Nanobody design against UPF0237 protein CLMAG_52850

This site on the bacterial UPF0237 protein CLMAG_52850 posed a mixed chemical problem. Acidic and amide side chains, which are costly to bury without polar partners, lay beside strands offering hydrophobic surface and backbone hydrogen-bonding groups. A binder had to accommodate both.

Target sequence: MKSFVTVLGNDKVGIIHEVTSVLSKNNVNILDINQTLLEGYFTMVMLVDLSKMEIDFTELKDKLESKANEIEVSIKIQRADIFNSMYKI

Starting nanobody: DVQLVESGGGVVQPGGSLRLSCVASGYTGSFSTMGWYRQAPGKEREKVAHIVILNRPFYADSAKGRFTISRDESKNTVYLQMNSLRPEDTAAYYCRARALRGGALYWGQGTLVTVSS

Here is the predicted structure of the unmutated complex.
Amino acid sequence: MKSFVTVLGNDKVGIIHEVTSVLSKNNVNILDINQTLLEGYFTMVMLVDLSKMEIDFTELKDKLESKANEIEVSIKIQRADIFNSMYKI
Amino acid sequence: DVQLVESGGGVVQPGGSLRLSCVASGYTGSFSTMGWYRQAPGKEREKVAHIVILNRPFYADSAKGRFTISRDESKNTVYLQMNSLRPEDTAAYYCRARALRGGALYWGQGTLVTVSS
Repeated sequence: MKSFVTVLGNDKVGIIHEVTSVLSKNNVNILDINQTLLEGYFTMVMLVDLSKMEIDFTELKDKLESKANEIEVSIKIQRADIFNSMYKI
Repeated sequence: DVQLVESGGGVVQPGGSLRLSCVASGYTGSFSTMGWYRQAPGKEREKVAHIVILNRPFYADSAKGRFTISRDESKNTVYLQMNSLRPEDTAAYYCRARALRGGALYWGQGTLVTVSS
């Protein structure tokens, strides 16, 4: 099971570390990362694999929301199967 | 040069409502975060709510379900709608904004909210 994690915020030290720490502590593997800075916006999209995580999706979403609150960024997680369904003809 | 000016504070009875506003002037860029903090007499300043990019709000437990933060980016203004006010909400309320570029923090001077019967 795959999901996209999207992070938006001001560019500051440690955003990648803080977000990836939540993922690694819950056995979520990162398959791909795209990070860029645009006009001072930190933007990052990760494709992640949830197949081995020991918590459910709602728990992961809550942990990411708690982290977003702490570091004052926007974090969104969406299941990739939604995008796959929209992609198929 | 950058100034945050709060308004909307006052005296209200328990169960009442107030809407706080904070206008930022002297800054031409965007703020990545705007928020509200409060400090009651003899207590430390605490976060009430903040709002980040894409208007994503976060609330302290004491504010959830009663307060709503919003912003108008065209006016560099952040609001706090406070409903079902309690005596425990009595405090000075401060606006805070973080500049997108450079990450500088700015604080307002505060507006007093008193909830008493």

Numbering is sequential along each chain, without an antibody scheme. All structures and changes in binding came from computation, not experiment.

The site comprised the target's strand residues Leu8, Gly9, Tyr41 and Ser74 to Lys76, helix residues Glu65, Ala68 and Asn69, and loop residues Asn10, Glu72 and Val73. Below, all mutations are in the nanobody, and the residues they contact are the target's. Each mutant was built from and compared with the parent, the best design so far.

Mutant 1. R96N and R101I removed two CDR3 arginines: Arg96 formed a salt bridge with Glu72, while Arg101 only grazed Glu39. Predicted binding was reduced, and the parent stayed. No reliable pose emerged. Losing the salt bridge was a plausible cause, although the mutations were not tested separately.

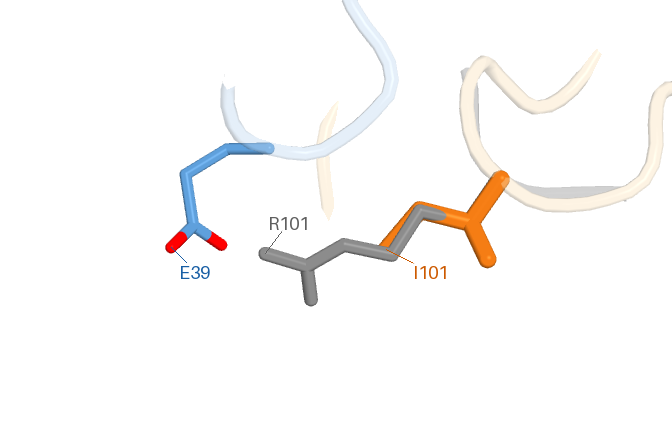
R101I near Glu39, overlaid on the parent's pose, with the old side chain gray, the new one orange and target residues blue. Each close-up shows one of several predicted models, with close polar atoms joined by dashes; some don't hold up in repeat predictions, and the text doesn't count them.

Mutant 2. I53V shortened a CDR2 side chain that lay against Leu8, Gly9 and Tyr41. Predicted affinity was higher, and this became the parent. Valine kept the same partners, although the salt bridge from framework Lys47 to Glu72 disappeared. The smaller branched side chain may have fitted the strand surface more easily, but the contacts did not explain the gain.

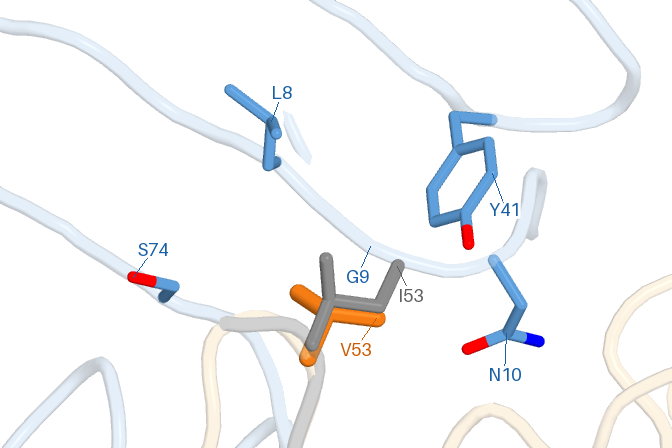
I53V with Leu8, Gly9, Asn10, Tyr41 and Ser74.

Mutant 3. T33L, L54F and L100T touched all three CDRs. Thr33 had rested on Glu72, Leu54 on Leu8, and Leu100 on Asn10, Gly40 and Tyr41. The mutant ranked far lower and was dropped. Its placement was uncertain; the larger residues at 33 and 54 might have crowded the interface, but none of the mutations could be singled out.

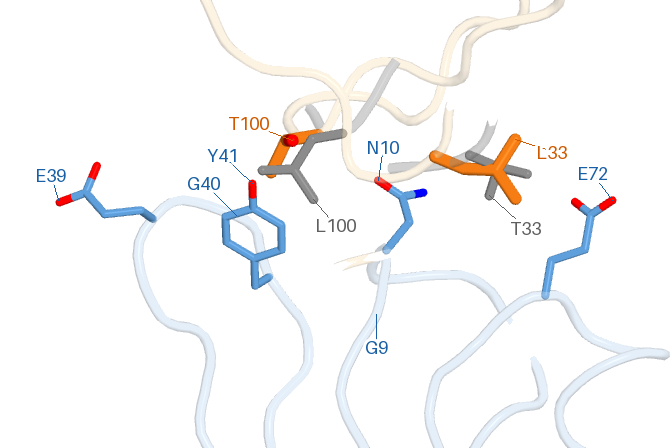
L100T and T33L with Asn10, Gly40, Tyr41 and Glu72.

Mutant 4. R56K, F58V and R96K were combined. In CDR2, Arg56 paired with Glu65 and hydrogen-bonded to Ser74, and Phe58 covered Ala68 and Asn69; Arg96 paired with Glu72. Predicted binding was much weaker, so the parent was kept. The complex could not be modelled convincingly. Both lysines preserved positive charge, leaving their different geometry or the lost aromatic ring as possible causes.

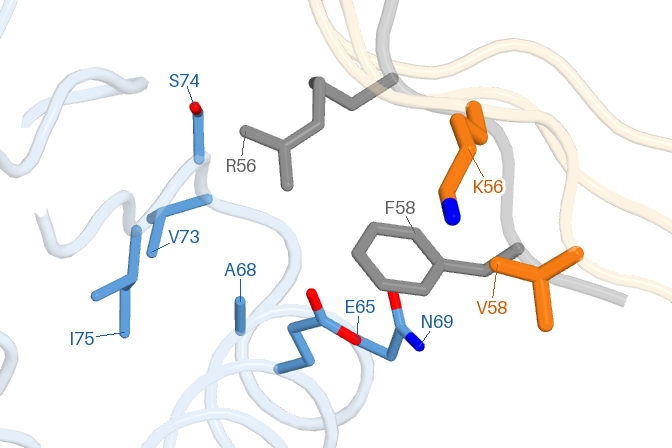
F58V and R56K with Glu65, Ala68, Asn69 and Ser74.

Mutant 5. S32G removed a CDR1 side chain that sat against Asn10. Predicted binding was essentially unchanged, and the mutation was not adopted. Glycine hardly reached Asn10, but Thr33 gained a hydrogen bond to it. The nanobody's Arg98 left its salt bridge with Glu72 to lie against Asn10, while Lys47 paired with Glu72 again. These exchanges seemed to balance.

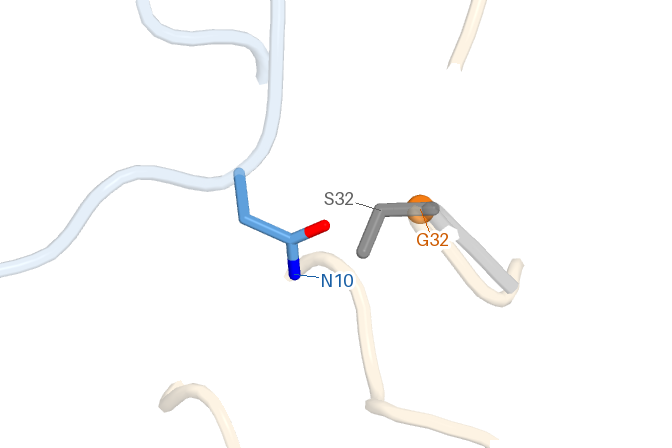
S32G beside Asn10.

Mutant 6. S32G, T33V and R56Q altered the serine against Asn10, the threonine against Glu72, and the arginine engaging Glu65 and Ser74. Predicted binding was improved, making this the new parent. Gly32, Val33 and CDR3's Ala99 formed backbone hydrogen bonds to Asn10, and Val33 still touched Glu72. Gln56 kept the Ser74 bond without the Glu65 salt bridge. Lys47 and Arg98 shifted as in mutant 5. Better pairing of the Asn10 amide may have helped; since S32G alone was neutral, the gain probably required at least one of the other mutations.

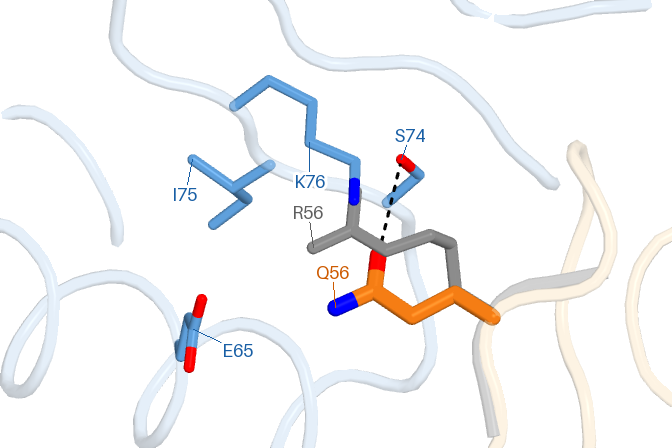
R56Q with Glu65, Ser74, Ile75 and Lys76.

Mutant 7. F58V, R98E and L100Y replaced the ring over Ala68 and Asn69, the arginine against Asn10, and the leucine against Asn10, Gly40 and Tyr41. Predicted affinity was far lower, and the mutant was discarded. No dependable pose was found. A new negative charge near Glu72, lost helix packing or extra bulk at 100 could each have contributed.

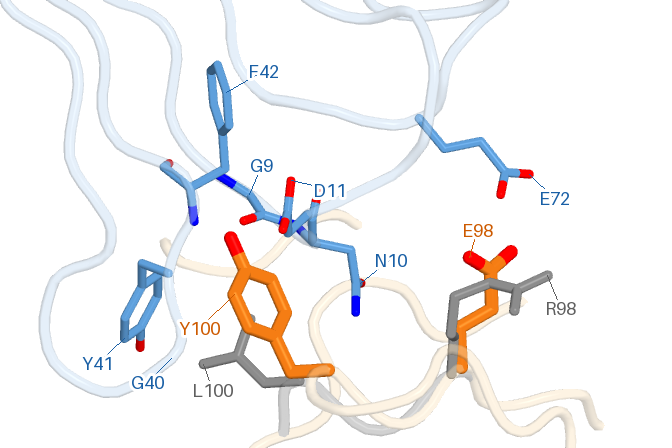
L100Y and R98E overlaid on the parent's pose, with Asn10, Gly40, Tyr41 and Glu72.

Mutant 8. R98Q alone neutralized the CDR3 arginine lying against Asn10. It was predicted to be very harmful and was not kept. The mutant had no well-defined placement, suggesting that this particular parent depended on the arginine's packing or on its charge near Glu72.

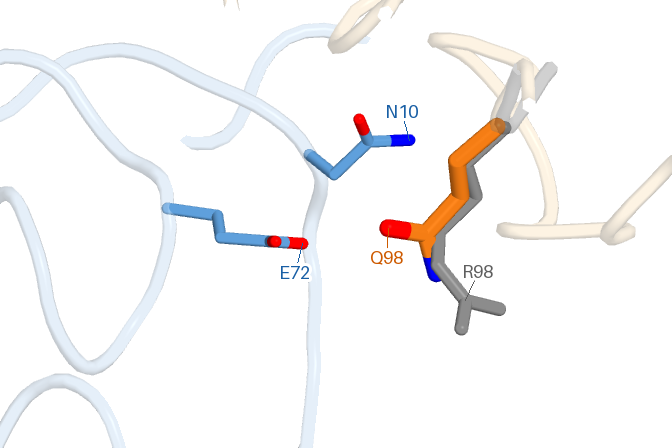
R98Q overlaid on the parent's pose, with Asn10 and Glu72.

Mutant 9. L100G deleted the side chain that met Asn10, Gly40 and Tyr41. The change was predicted to be harmless but no real advance, so the parent remained. Glycine only brushed those residues, while Ser30 in CDR1 gained a hydrogen bond to Tyr41, perhaps offsetting the lost packing.

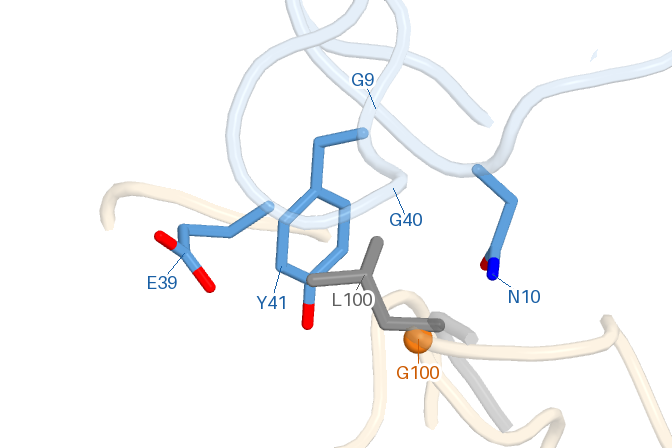
L100G with Asn10, Gly40 and Tyr41.

Mutant 10. L54G and P57K in CDR2 accompanied L100G. Leu54 had leaned on Leu8, Pro57 had no consistent contact, and Leu100 had met Asn10, Gly40 and Tyr41. Predicted binding was stronger, and all three were carried forward. Both glycines made only faint contact, and Lys57 had no stable partner. Ser30 again bonded to Tyr41, and Gln56 now also packed against Ser74. With L100G neutral alone, the CDR2 changes may have let that loop settle closer to the strand.

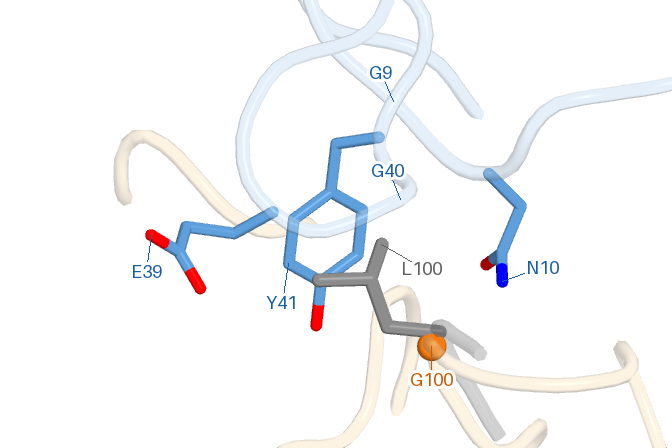
L100G among Gly9, Asn10, Glu39, Gly40 and Tyr41.

Mutant 11. V53L, G54I and Q56L made CDR2 more hydrophobic. Val53 had sat on Leu8, Gly9 and Tyr41, Gly54 had skimmed Leu8 and Lys76, and Gln56 had hydrogen-bonded to Ser74 and the Ile75 backbone. This mutant ranked much lower and was set aside. It yielded no credible pose. Leucine could not replace glutamine's side-chain hydrogen bonds, and added bulk at 53 and 54 may have compounded the loss.

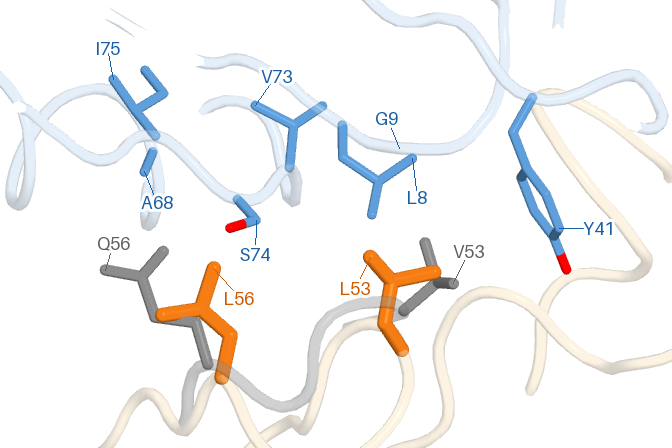
Q56L and V53L overlaid on the parent's pose, with Leu8, Tyr41, Ser74 and Ile75.

Mutant 12. G32Y, V52F and R98Q changed a glycine lightly touching Asn10 and Tyr41, a CDR2 valine against Glu72, Val73 and Ser74, and the arginine against Asn10. Predicted binding was sharply reduced, leaving the parent in place. The pose was unresolved. The rings may have lacked room, though R98Q had already been damaging alone in an earlier parent.

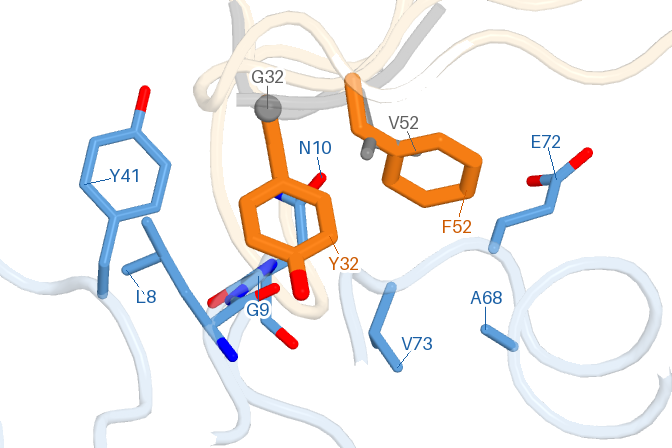
V52F and G32Y overlaid on the parent's pose, with Asn10, Tyr41, Glu72 and Val73.

Mutant 13. H50N and V52F altered two CDR2 residues, His50 against Asn69 and Glu72, and Val52 against Glu72, Val73 and Ser74. The pair was predicted to be strongly harmful and was rejected. Again no placement could be trusted. Crowding by Phe52 would fit both this mutant and the previous one, but loss of the histidine ring could also have mattered.

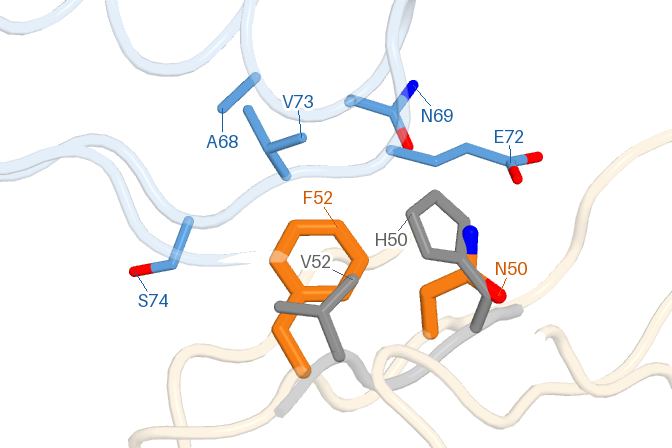
V52F and H50N with Asn69, Glu72, Val73 and Ser74.

Mutant 14. R96K exchanged the arginine paired with Glu72 for another basic residue. Predicted affinity was about the same, and the parent retained arginine. Lysine preserved the salt bridge, suggesting that charge mattered more than the guanidinium group, and that mutant 4 had probably suffered from its other mutations.

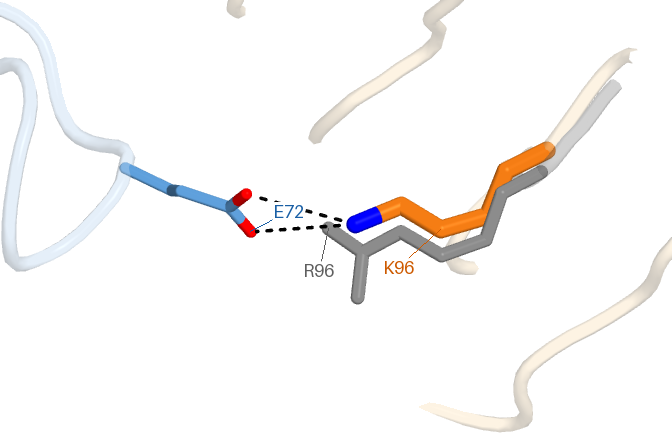
R96K beside Glu72.

Mutant 15. R98Q and G100D changed the arginine against Asn10 and the glycine just touching Asn10, Gly40 and Tyr41. Together they were predicted to be helpful, and the mutant became the parent. Gln98 made only light contact with Asn10 and Glu72, Asp100 packed against Tyr41, and Gly32 regained its backbone hydrogen bond to Asn10. The contrast with mutant 8 suggested that Asp100, or the mutations from mutant 10, had made the arginine dispensable.

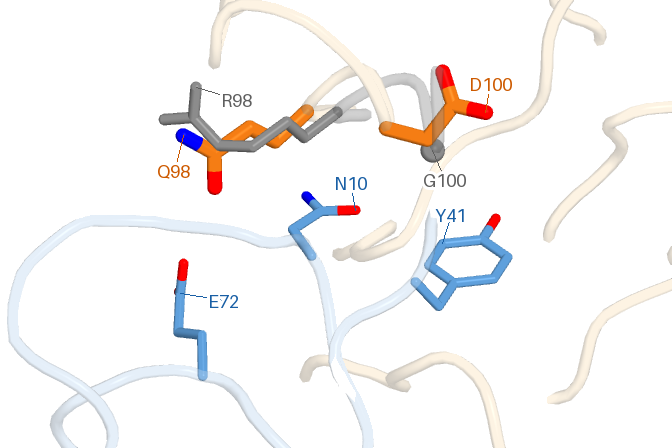
G100D and R98Q with Asn10, Tyr41 and Glu72.

Mutant 16. V33I enlarged the valine against Glu72, and F58L replaced the ring over Ala68 and Asn69. Predicted binding was far weaker, and neither was kept. No convincing complex formed in the model. Although both substitutions were conservative, isoleucine may have crowded Glu72, or leucine may have covered the helix less well than a flat ring.

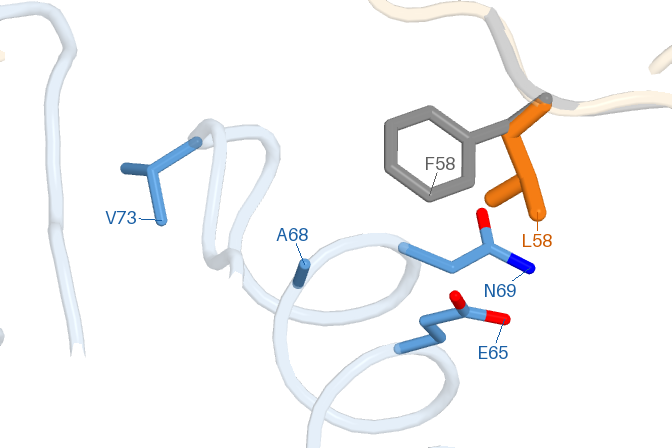
F58L overlaid on the parent's pose, with Glu65, Ala68, Asn69 and Val73.

Mutant 17. F31Y, G54Y and D100P altered a CDR1 phenylalanine grazing Tyr41, the glycine skimming Leu8 and Lys76, and the aspartate against Tyr41. The mutant ranked far lower, so the parent stood. Yet contacts grew: Tyr54 packed against Leu8 and Lys76, Pro100 against Gly40 and Tyr41, and Arg101 against Gly40, while Gln98 gained a backbone hydrogen bond to Asn10. Tyr31 remained peripheral, and Val53 lost Gly9. Loop strain was conceivable, but the contacts did not account for so large a drop.

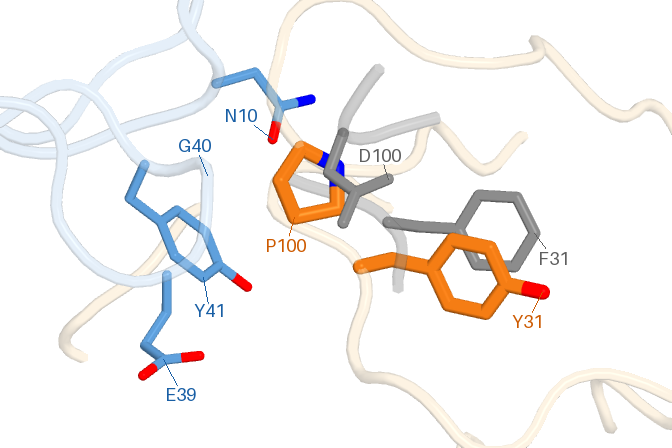
D100P and F31Y with Asn10, Glu39, Gly40 and Tyr41.

Mutant 18. F31M, F58N and R96T replaced the ring grazing Tyr41, the ring over Ala68 and Asn69, and the arginine paired with Glu72. Predicted affinity was much lower, and the mutant was dropped. Its pose was indeterminate, plausibly because helix packing and a salt bridge were removed together.

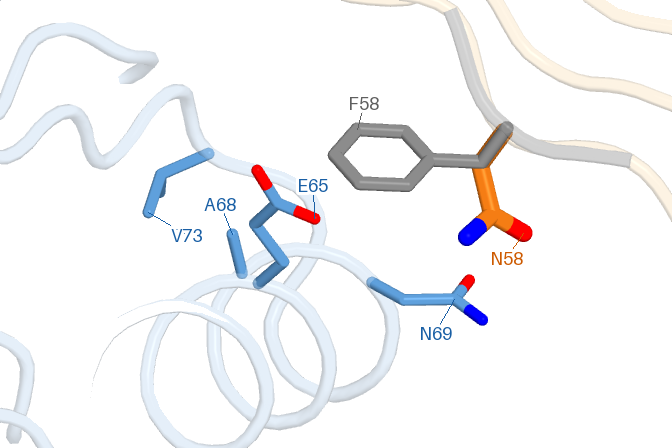
F58N overlaid on the parent's pose, with Glu65, Ala68, Asn69 and Val73.

The best design was mutant 15, carrying S32G, T33V, I53V, L54G, R56Q, P57K, R98Q and L100D relative to the start. Its predicted binding was far stronger than the starting nanobody's, and its interface was modelled with confidence.

Final nanobody: DVQLVESGGGVVQPGGSLRLSCVASGYTGSFGVMGWYRQAPGKEREKVAHIVVGNQKFYADSAKGRFTISRDESKNTVYLQMNSLRPEDTAAYYCRAQADRGGALYWGQGTLVTVSS

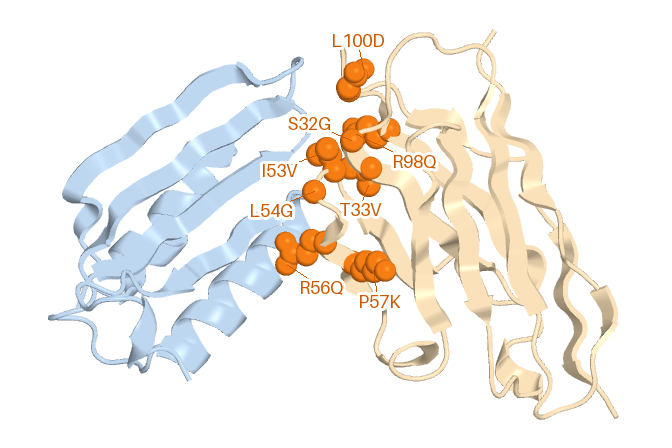
The final complex, with the target pale blue, the nanobody pale orange and side chains differing from the start as orange spheres.

The predictions favored a binder that surrounded the target's Glu72 with positive charge, from Lys47 and either arginine or lysine at 96, and with packing from Val33, His50 and Val52. They favored compact valine at 53 against the target's Leu8, Gly9 and Tyr41, and retention of Phe58 over Ala68 and Asn69. Polar groups completed the interface: Gln56 bonded to the target's Ser74 and Ile75 backbone, Gly32 and Ala99 made backbone hydrogen bonds to Asn10, and Ser30 and Asp100 engaged Tyr41. A salt bridge to Glu65 and the leucines at 54 and 100 appeared dispensable.

The predictions argued against replacing Phe58, neutralizing position 96, making 56 hydrophobic, or adding bulk at 32, 52, 53 or 54, although these warnings came from combined mutations. Removing Arg98 called for caution, since its predicted effect depended on the other residues present.